Mutating an antibody Fv against a MarR family regulator

The target, a MarR family winged helix-turn-helix transcriptional regulator from Bacillales: MNEEPFFQQFITFTASVYQLKHALTNDLRPNDLTPIQYSILEYVSINQPVILSEISDCLQISLPNTSRELKKLTKKNLIMKFTDEKNRRKQFISLSDEGKG

The starting antibody Fv: VH: DVQLQESGPSLVKPSQTLSLTCSVTGDPRRIFLLSWIRKFPGNRLEYMGYVNKFGNPKYNPSLKSRISITRDTSKNQYYLDLNSVTTEDTATYYCANGPRGYWGQGTLVTVSA VL: DIVLTQSPATLSVTPGNSVSLSCRASQSIDSGLHWYQQKSHESPRLLIKAAIFRLSGIPSRFSGSGSGTDFTLSINSVETEDFGMYFCQQIISSNRTFGGGTKLEIK

Co-folded model of the target and the binder:
């Protein structure tokens, strides 16, 4: 059973308020964020650098869904992926410069 | 920043439930995951489990039948309940947010008759 | 469960010399490893996250390396305050297991 109803409602509300605040104050961002994307971005902003499986586990979102949402956030230029030069198959996730604003 | 502090009894009798509280001060919004860890005599650390920001827990399988980790967002408190304790549960108990390196000071709990 | 094996169990060193501590995982954990220091009567202190990233405030003599199954914590020019226990922890699974620890002690 998925045990997320009340806390996901809080995340959804918070993300909606954030979007409305920016629209009303001319702090307009070109990116609309879903509640899950906002949660991922918030996690990364606090805990970066992080790895994909860490995000998936902490937010209890499947690995495929987490990967898909990270791709969307990368296309929105809010996060970036980088590698260790000694092991290019291992990717780390941090905020982009735009994602920090 | 965030400060964590464990509280609860220091002595528990076998077969009883061990109940501990982790109180959070500072900025609790920085905690996505609150873990409970214990250190046995002999310096062995055991991960017990966590509860995430949404109230969903995950437990060490060896403890799953006896453990409950919960939270009260209105009080900024997290709770550990460990049922049916034995002397083997004697340990120092910590609450922690591992990714950011925040740990409480730990509380020694002794299980003895 | 993912088992982490730390070696050696005890490492005796003269201050000023350099050491390396090993952590080996029973299966690949990518870069999902944290390193902690615990001195007597203190809580664990996070030194290195995600195998290679030193936390702010941690001396530069500490460094982490490795990925997959083999990980190393290196301490260049050990200082007297560095003696104590060192633990690795994997964070790729929900049961975030610890290694058995390495005791770093004065030779």
């Amino acid at each position: 059973m998925n045990e997320e109803p009340f806390f996901q409602q809080f995340i959804t509300f918070t993300a909606s308020v954030y979007q409305l605040k920016h629209a009303l104050t001319n702090d307009l961002r070109p990116n609309d964020l879903t509640p899950i994307q906002y949660s991922i971005l918030e996690y990364v902003s606090i805990n970066q650098p992080v790895i994909l499986s860490e995000i998936s586990d902490c937010l209890q979102i499947s690995l495929p869904n987490t990967s898909r949402e990270l791709k969307k956030l990368t296309k929105k230029n809010l996060i970036m992926k980088f590698t260790d030069e000694k092991n290019r198959r291992k990717q780390f996730i941090s905020l982009s410069d735009e994602g920090k604003g | 920043d965030v400060q964590l502090q464990e509280s609860g009894p220091s002595l528990v009798k076998p077969s009883q439930t061990l109940s501990l509280t982790c109180s959070v001060t500072g900025d609790p919004r920085r905690i996505f995951l609150l873990s409970w860890i214990r250190k046995f005599p002999g310096n062995r650390l055991e991960y017990m489990g966590y509860v995430n920001k949404f109230g969903n827990p995950k437990y060490n399988p060896s403890l799953k039948s006896r453990i409950s980790i919960t939270r009260d967002t209105s009080k900024n408190q997290y709770y550990l309940d460990l049922n049916s304790v034995t002397t083997e549960d004697t340990a120092t108990y910590y609450c922690a947010n591992g990714p950011r390196g925040y740990w409480g000071q730990g509380t020694l709990v002794t299980v003895s008759a | 469960d993912i088992v982490l094996t730390q070696s050696p169990a005890t490492l005796s060193v003269t201050p000023g010399n350099s050491v390396s501590l090993s952590c080996r995982a029973s299966q690949s954990i990518d870069s999902g490893l944290h390193w902690y220091q615990q001195k007597s009567h203190e809580s664990p202190r996070l030194l290195i996250k995600a195998a290679i990233f030193r936390l702010s405030g941690i001396p530069s003599r500490f460094s982490g390396s490795g990925s997959g199954t083999d990980f190393t914590l290196s301490i260049n020019s050990v200082e007297t305050e560095d003696f104590g226990m060192y633990f690795c922890q994997q964070i790729i699974s929900s049961n975030r297991t610890f290694g058995g620890g390495t005791k770093l002690e004065i030779k």

The site centers on helical target residues from Glu42 to Leu59, flanked by loop residues such as Pro49 and Gln60 and by the strand residues Phe82 and Phe92. Binder residues and mutations are marked HC (heavy chain) or LC (light chain), and unmarked residues belong to the target. Numbering is sequential along each chain and follows no antibody scheme.

None of these binders has been made or assayed, so all structures and binding effects are computed. Each variant is built on and compared with the reference, the best design so far.

HC F54I + LC D30Q + LC F53V + LC I92L, placed in the starting design, shifts predicted binding very unfavorably. No reliable pose emerges. In the reference, HC Phe54 rests on Leu59, LC Asp30 forms a salt bridge with Lys90, and LC Phe53 lies against Pro49, Phe82 and Phe92, while LC Ile92 only grazes Ser53. Removing two rings and a charge may be too much at once.

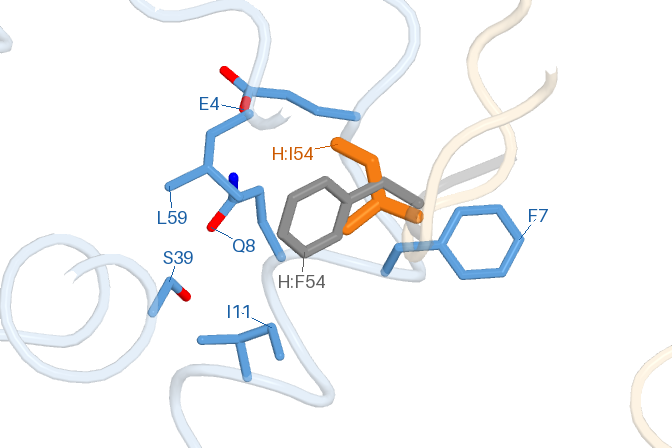
HC F54I overlaid on the reference pose near Ile11, Ser39 and Leu59, with the old side chain gray, the new one orange and target residues blue. Each close-up shows one of several predicted models, with close polar atoms joined by dashes; the discussion ignores those that don't recur across predictions.

Computed for HC K58R + LC S31Q + LC I52T + LC F53I: weaker binding. HC Arg58 gains a hydrogen bond to Gln60, and LC Gln31 reaches Lys90 as well as Phe92. However, LC Thr52 gives up most of the packing against Asp84 and Phe92, and LC Ile53 misses Phe82. Thinner coverage of the aromatic patch plausibly outweighs the gains.

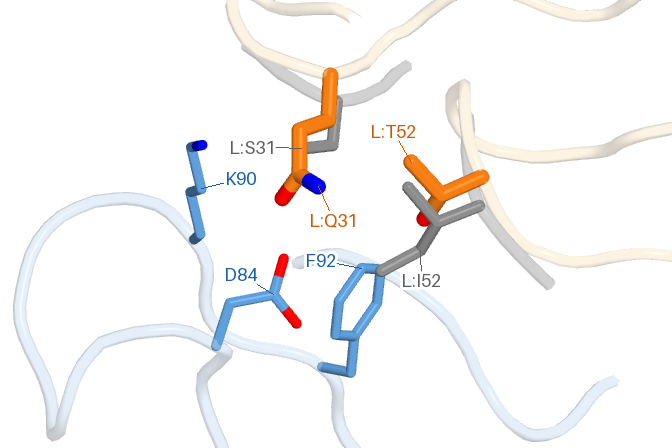
LC S31Q and LC I52T with Asp84, Lys90 and Phe92.

When HC G55N is introduced, predicted binding holds about steady. Neither glycine nor asparagine makes a lasting target contact at this CDR-H2 position, which likely explains the tolerance.

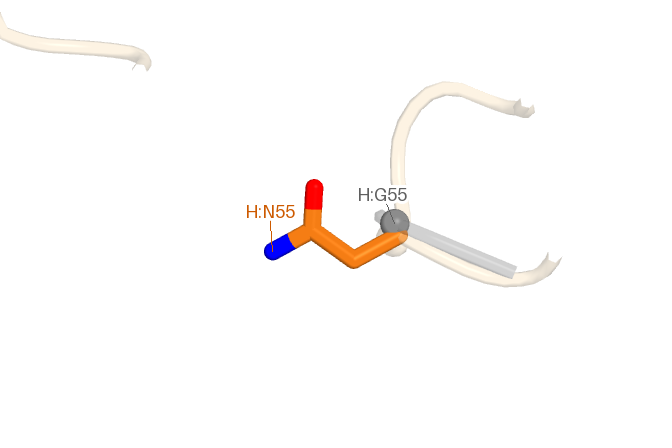
HC G55N, with the reference overlaid on the new pose and no target residue close enough to draw.

For the LC I52S + LC L55M + LC S93D + LC S94G variant, the modelled interface binds about the same. LC Ser52 loses Phe92 and only brushes Asp84, so the isoleucine's packing seems dispensable here. LC Gly94 still hydrogen-bonds to Asp57, using its backbone. LC position 55 remains out of contact, and LC position 93 stays at the fringe of Asp57.

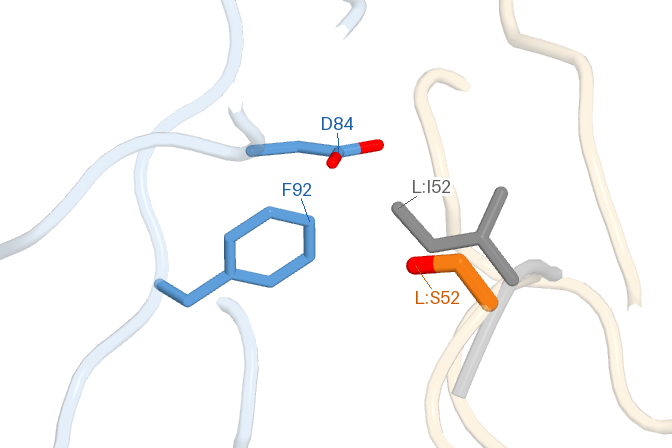
LC I52S with Asp84 and Phe92.

Following HC F32R + LC D30E + LC S31F + LC F53M, the binder is expected to bind far more weakly. It has no dependable pose. HC Phe32 normally sits among Glu42, Tyr43, Ile46 and Leu59, a largely nonpolar surface that may suit arginine poorly. The variant also removes the LC Phe53 ring and adds bulk beside Lys90 and Phe92, so the cause cannot be singled out.

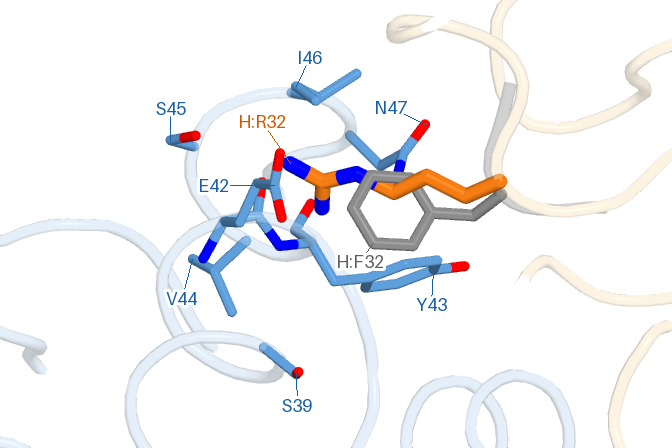
HC F32R overlaid on the reference pose near Glu42, Tyr43, Ile46 and Asn47.

HC N56V + HC P99G + LC S94N + LC R96S moves predicted binding sharply downward. The complex cannot be placed with confidence. The original residues bond to Gln60 (HC Asn56), pack against Asn47 (HC Pro99) and hold Asp57 (LC Ser94 and LC Arg96). Serine cannot replace the salt bridge to Asp57, and glycine may loosen CDR-H3; either could contribute.

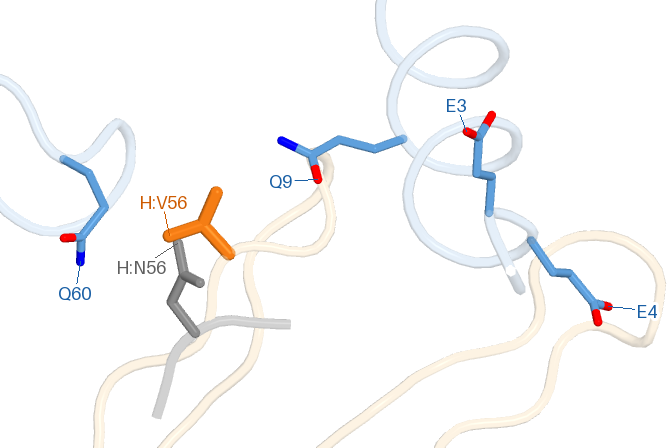
HC N56V with Glu3, Glu4, Gln9 and Gln60.

The calculation for HC N52T + HC N56Q + HC R100Y + LC S94Y gives weaker binding. Each position loses a hydrogen bond: to the Cys58 backbone, Gln60, the Ile46 backbone and Asp57, respectively. HC Tyr50 also lets go of the Asp57 backbone. Such bonds need precise geometry, which other polar side chains apparently fail to reproduce.

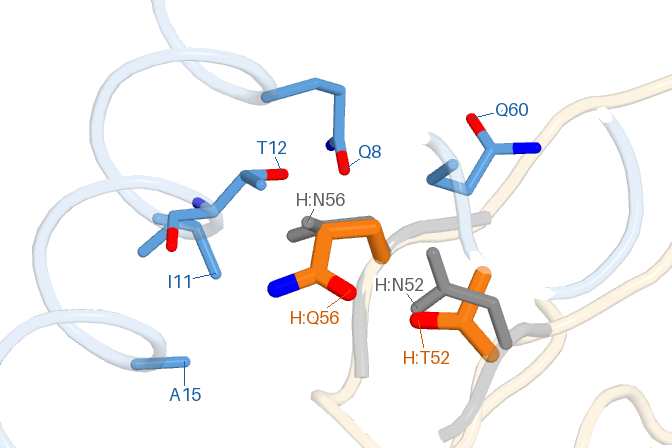
HC N52T and HC N56Q near Gln8, Ile11 and Gln60, with the reference overlaid on the new pose.

When LC G32F enters the reference, predicted binding declines steeply. No trustworthy pose remains. This CDR-L1 glycine just touches Ile51, and since the mutation comes alone, the likely lesson is that there is no room for a ring. A small contact need not mean an empty pocket.

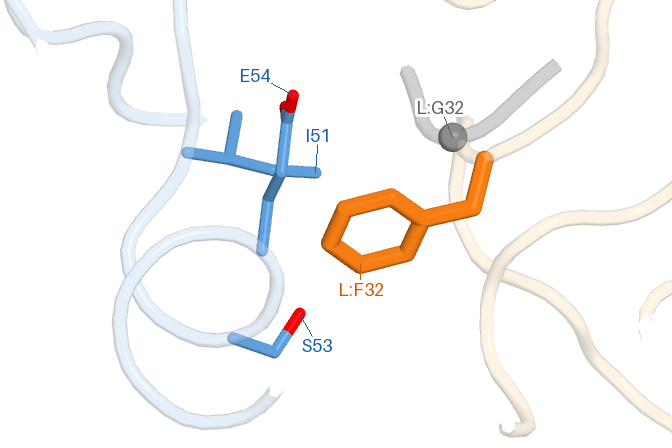
LC G32F with Ile51, Ser53 and Glu54.

For the LC R96K variant, the interface is predicted to bind better. Lysine keeps the CDR-L3 salt bridge to Asp57, while HC Lys58 settles against Gln60, LC Ile91 against Ile51, and LC Lys49 bonds to the Pro49 backbone. The smaller charged group may let both chains seat more closely. This variant becomes the reference.

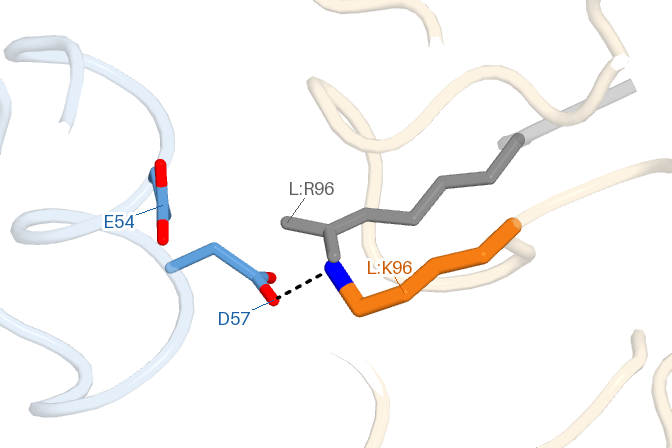
LC R96K with Glu54 and Asp57.

Following HC F32T + LC A50V + LC F53L + LC I92V, modelled binding is weaker. HC Thr32 gains a hydrogen bond to Asn47 but no longer covers Glu42, Cys58 or Leu59. LC Leu53 misses Phe82, and LC Asp30 parts from Lys90. LC Val50 adds packing on Ile51 and LC Val92 keeps Ser53, but this apparently cannot make up for the lost rings.

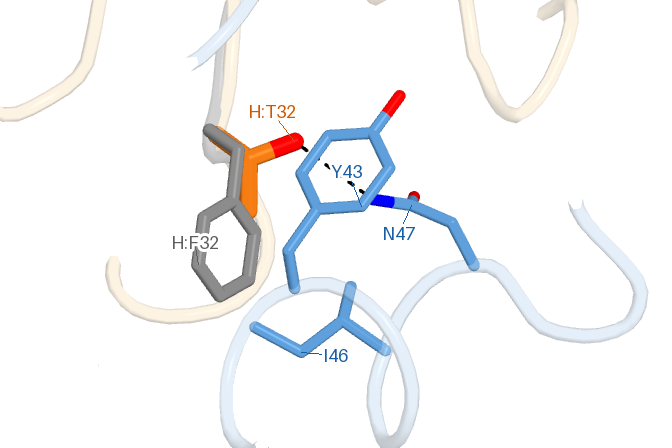
HC F32T with Tyr43, Ile46 and Asn47, with the reference overlaid on the new pose.

HC L33V + HC N56L + HC K58R + LC S31A shifts predicted binding favorably. HC Leu56 keeps the backbone hydrogen bond to Gln60 and adds packing, while HC Arg58 adds another bond to that glutamine. The smaller HC Val33 and LC Ala31 retain Cys58 and Phe92, respectively. A better grip on Gln60 may offset lost heavy-chain packing on Ile46 and Leu59, though no mutation is isolated. All four carry forward.

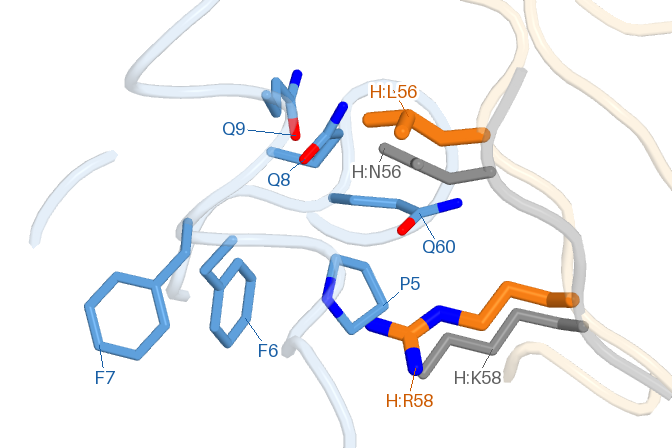
HC N56L and HC K58R with Phe7, Gln8, Gln9 and Gln60.

Computed for HC F32Y + HC K53E + HC L56G + LC S94E: much weaker binding. The pose is unresolved. HC Glu53 puts an acid where lysine paired with Glu42, and LC Glu94 puts another by Asp57, so repulsion is a reasonable suspect. Glycine also removes the HC Leu56 side chain from Gln60, and tyrosine adds a hydroxyl to the ring that meets Tyr43 and Leu59.

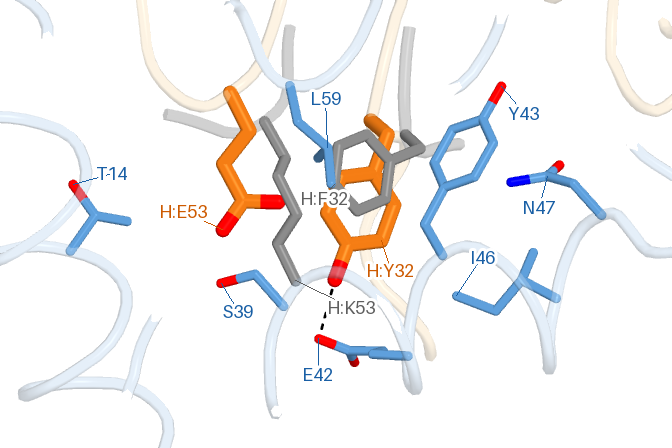
HC F32Y and HC K53E with Ser39, Glu42, Tyr43 and Leu59.

With HC F32Y + HC F54Y + HC P57G + LC S94I introduced, predicted binding declines. Both tyrosines hydrogen-bond to Ser39, and HC Tyr54 spreads over Ile11, Thr14, Ala15 and Tyr18. Bonds to Gln60 move from HC positions 56 and 58 to HC Gly57 and HC Tyr50. LC Ile94 loses Asp57, though HC Arg58 picks it up. The contacts do not clearly explain the decline.

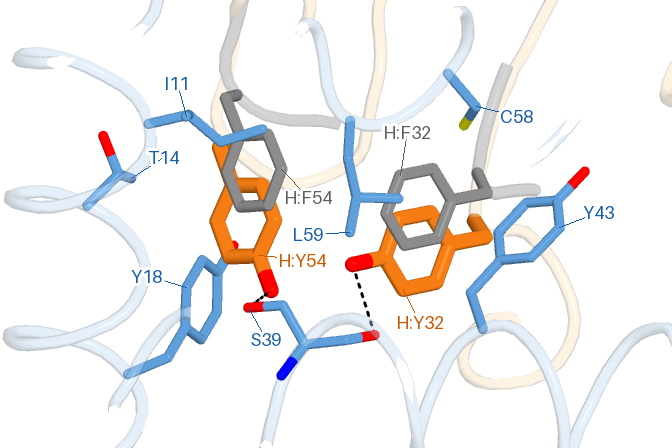
HC F32Y and HC F54Y with Ile11, Tyr18, Ser39, Tyr43 and Leu59.

For the HC R30L variant, the computed interface binds much as before. Leucine packs on Ile46, which arginine only skims in the reference, and HC Phe32 regains that residue too. This extra nonpolar contact seems to add little, and the reference stays.

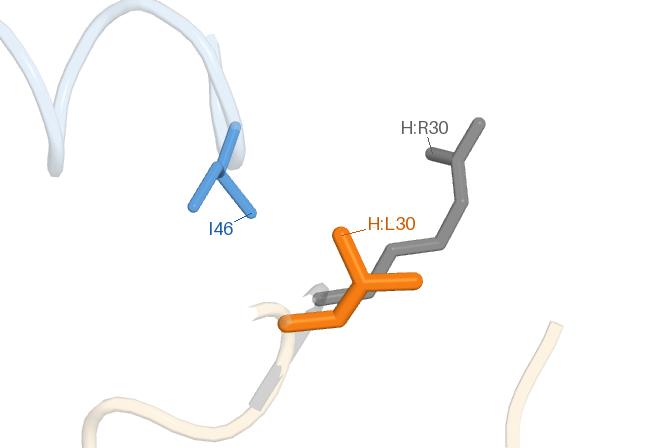
HC R30L with Ile46.

Following HC R30L + HC P57T + LC I92Y + LC S94N, the binder is predicted to bind more strongly. HC Thr57 bonds to Gln60 through its backbone, and LC Tyr92 adds a backbone bond to its packing on Ser53. HC Arg58 trades its Gln60 hydrogen bond for a salt bridge with Asp57 as LC Asn94 withdraws, and HC Tyr50 bonds to Gln60 while HC Leu56 stops doing so. HC Leu30, neutral alone, scarcely meets Ile46. The gain probably comes from the other mutations together, and all four enter the reference.

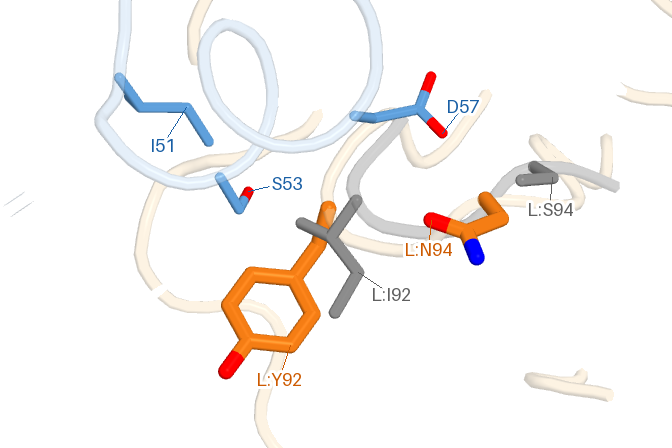
LC I92Y and LC S94N with Ile51, Ser53 and Asp57.

LC F53T, placed in the reference, lowers predicted binding greatly. Threonine keeps Pro49 but reaches neither Phe82 nor Phe92, and the salt bridge from HC Arg58 to Asp57 disappears too. This single mutation supports what the earlier combinations suggest: the patch favors a broad ring in CDR-L2.

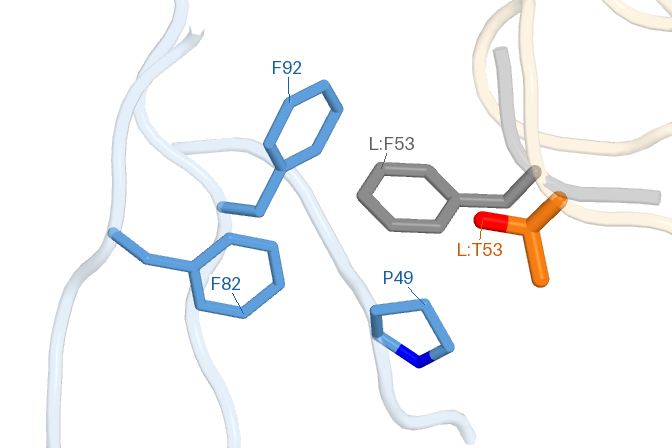
LC F53T with Pro49, Phe82 and Phe92.

The prediction for HC F54A + HC R58K + LC S28G + LC D30P is far weaker binding. HC Lys58 still packs on Gln60 but lacks the salt bridge to Asp57. HC Ala54 meets Phe10, where the phenylalanine grazed Ser39 and Leu59. Neither light-chain position has a stable contact before or after, yet LC Ala50 loses Phe92 and LC Tyr92 loses its bond to Ser53. Glycine and proline may reshape CDR-L1, but the contacts only partly explain so large a drop.

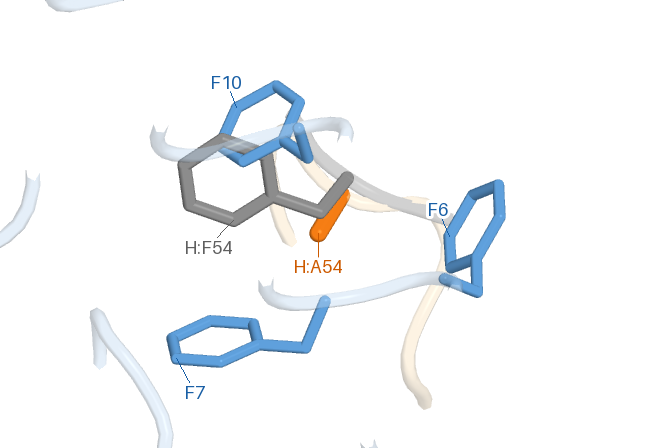
HC F54A with Phe6, Phe7 and Phe10, with the reference overlaid on the new pose.

The best design overall carries HC R30L + HC L33V + HC N56L + HC P57T + HC K58R + LC S31A + LC I92Y + LC S94N + LC R96K. It has a confidently modelled interface and is predicted to bind far better than the start.

Its sequence: VH: DVQLQESGPSLVKPSQTLSLTCSVTGDPRLIFVLSWIRKFPGNRLEYMGYVNKFGLTRYNPSLKSRISITRDTSKNQYYLDLNSVTTEDTATYYCANGPRGYWGQGTLVTVSA VL: DIVLTQSPATLSVTPGNSVSLSCRASQSIDAGLHWYQQKSHESPRLLIKAAIFRLSGIPSRFSGSGSGTDFTLSINSVETEDFGMYFCQQIYSNNKTFGGGTKLEIK

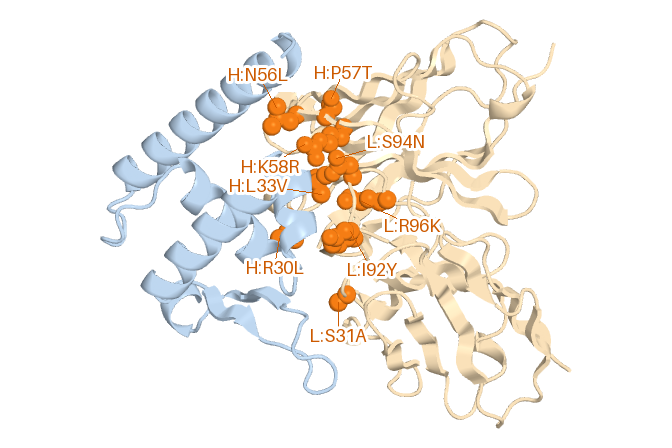
The final complex, with the target pale blue, the binder pale orange and side chains that differ from the start as orange spheres.

Against this target, the predictions favor an aromatic ring at LC position 53, spanning Pro49, Phe82 and Phe92. They also favor phenylalanine at HC position 32, over Tyr43 and Leu59, although it is only ever replaced alongside other mutations. The target's acids are best met by positive charges: HC Lys53 at Glu42, and HC Arg58 and LC Lys96 at Asp57, with lysine preferred to arginine at the latter position. Around these, the favored design surrounds Gln60 with HC Tyr50, HC Leu56, HC Thr57 and HC Arg58, sets LC Tyr92 against Ser53, and keeps hydrogen bonds to the target backbone from HC Asn52, HC Arg100 and LC Lys49.

The predictions argue against a bulky residue at LC position 32, against shrinking LC Phe53 and, less certainly, against acids at HC position 53 or LC position 94. HC positions 30 and 55 appear tolerant, and added contacts do not by themselves ensure better predicted binding.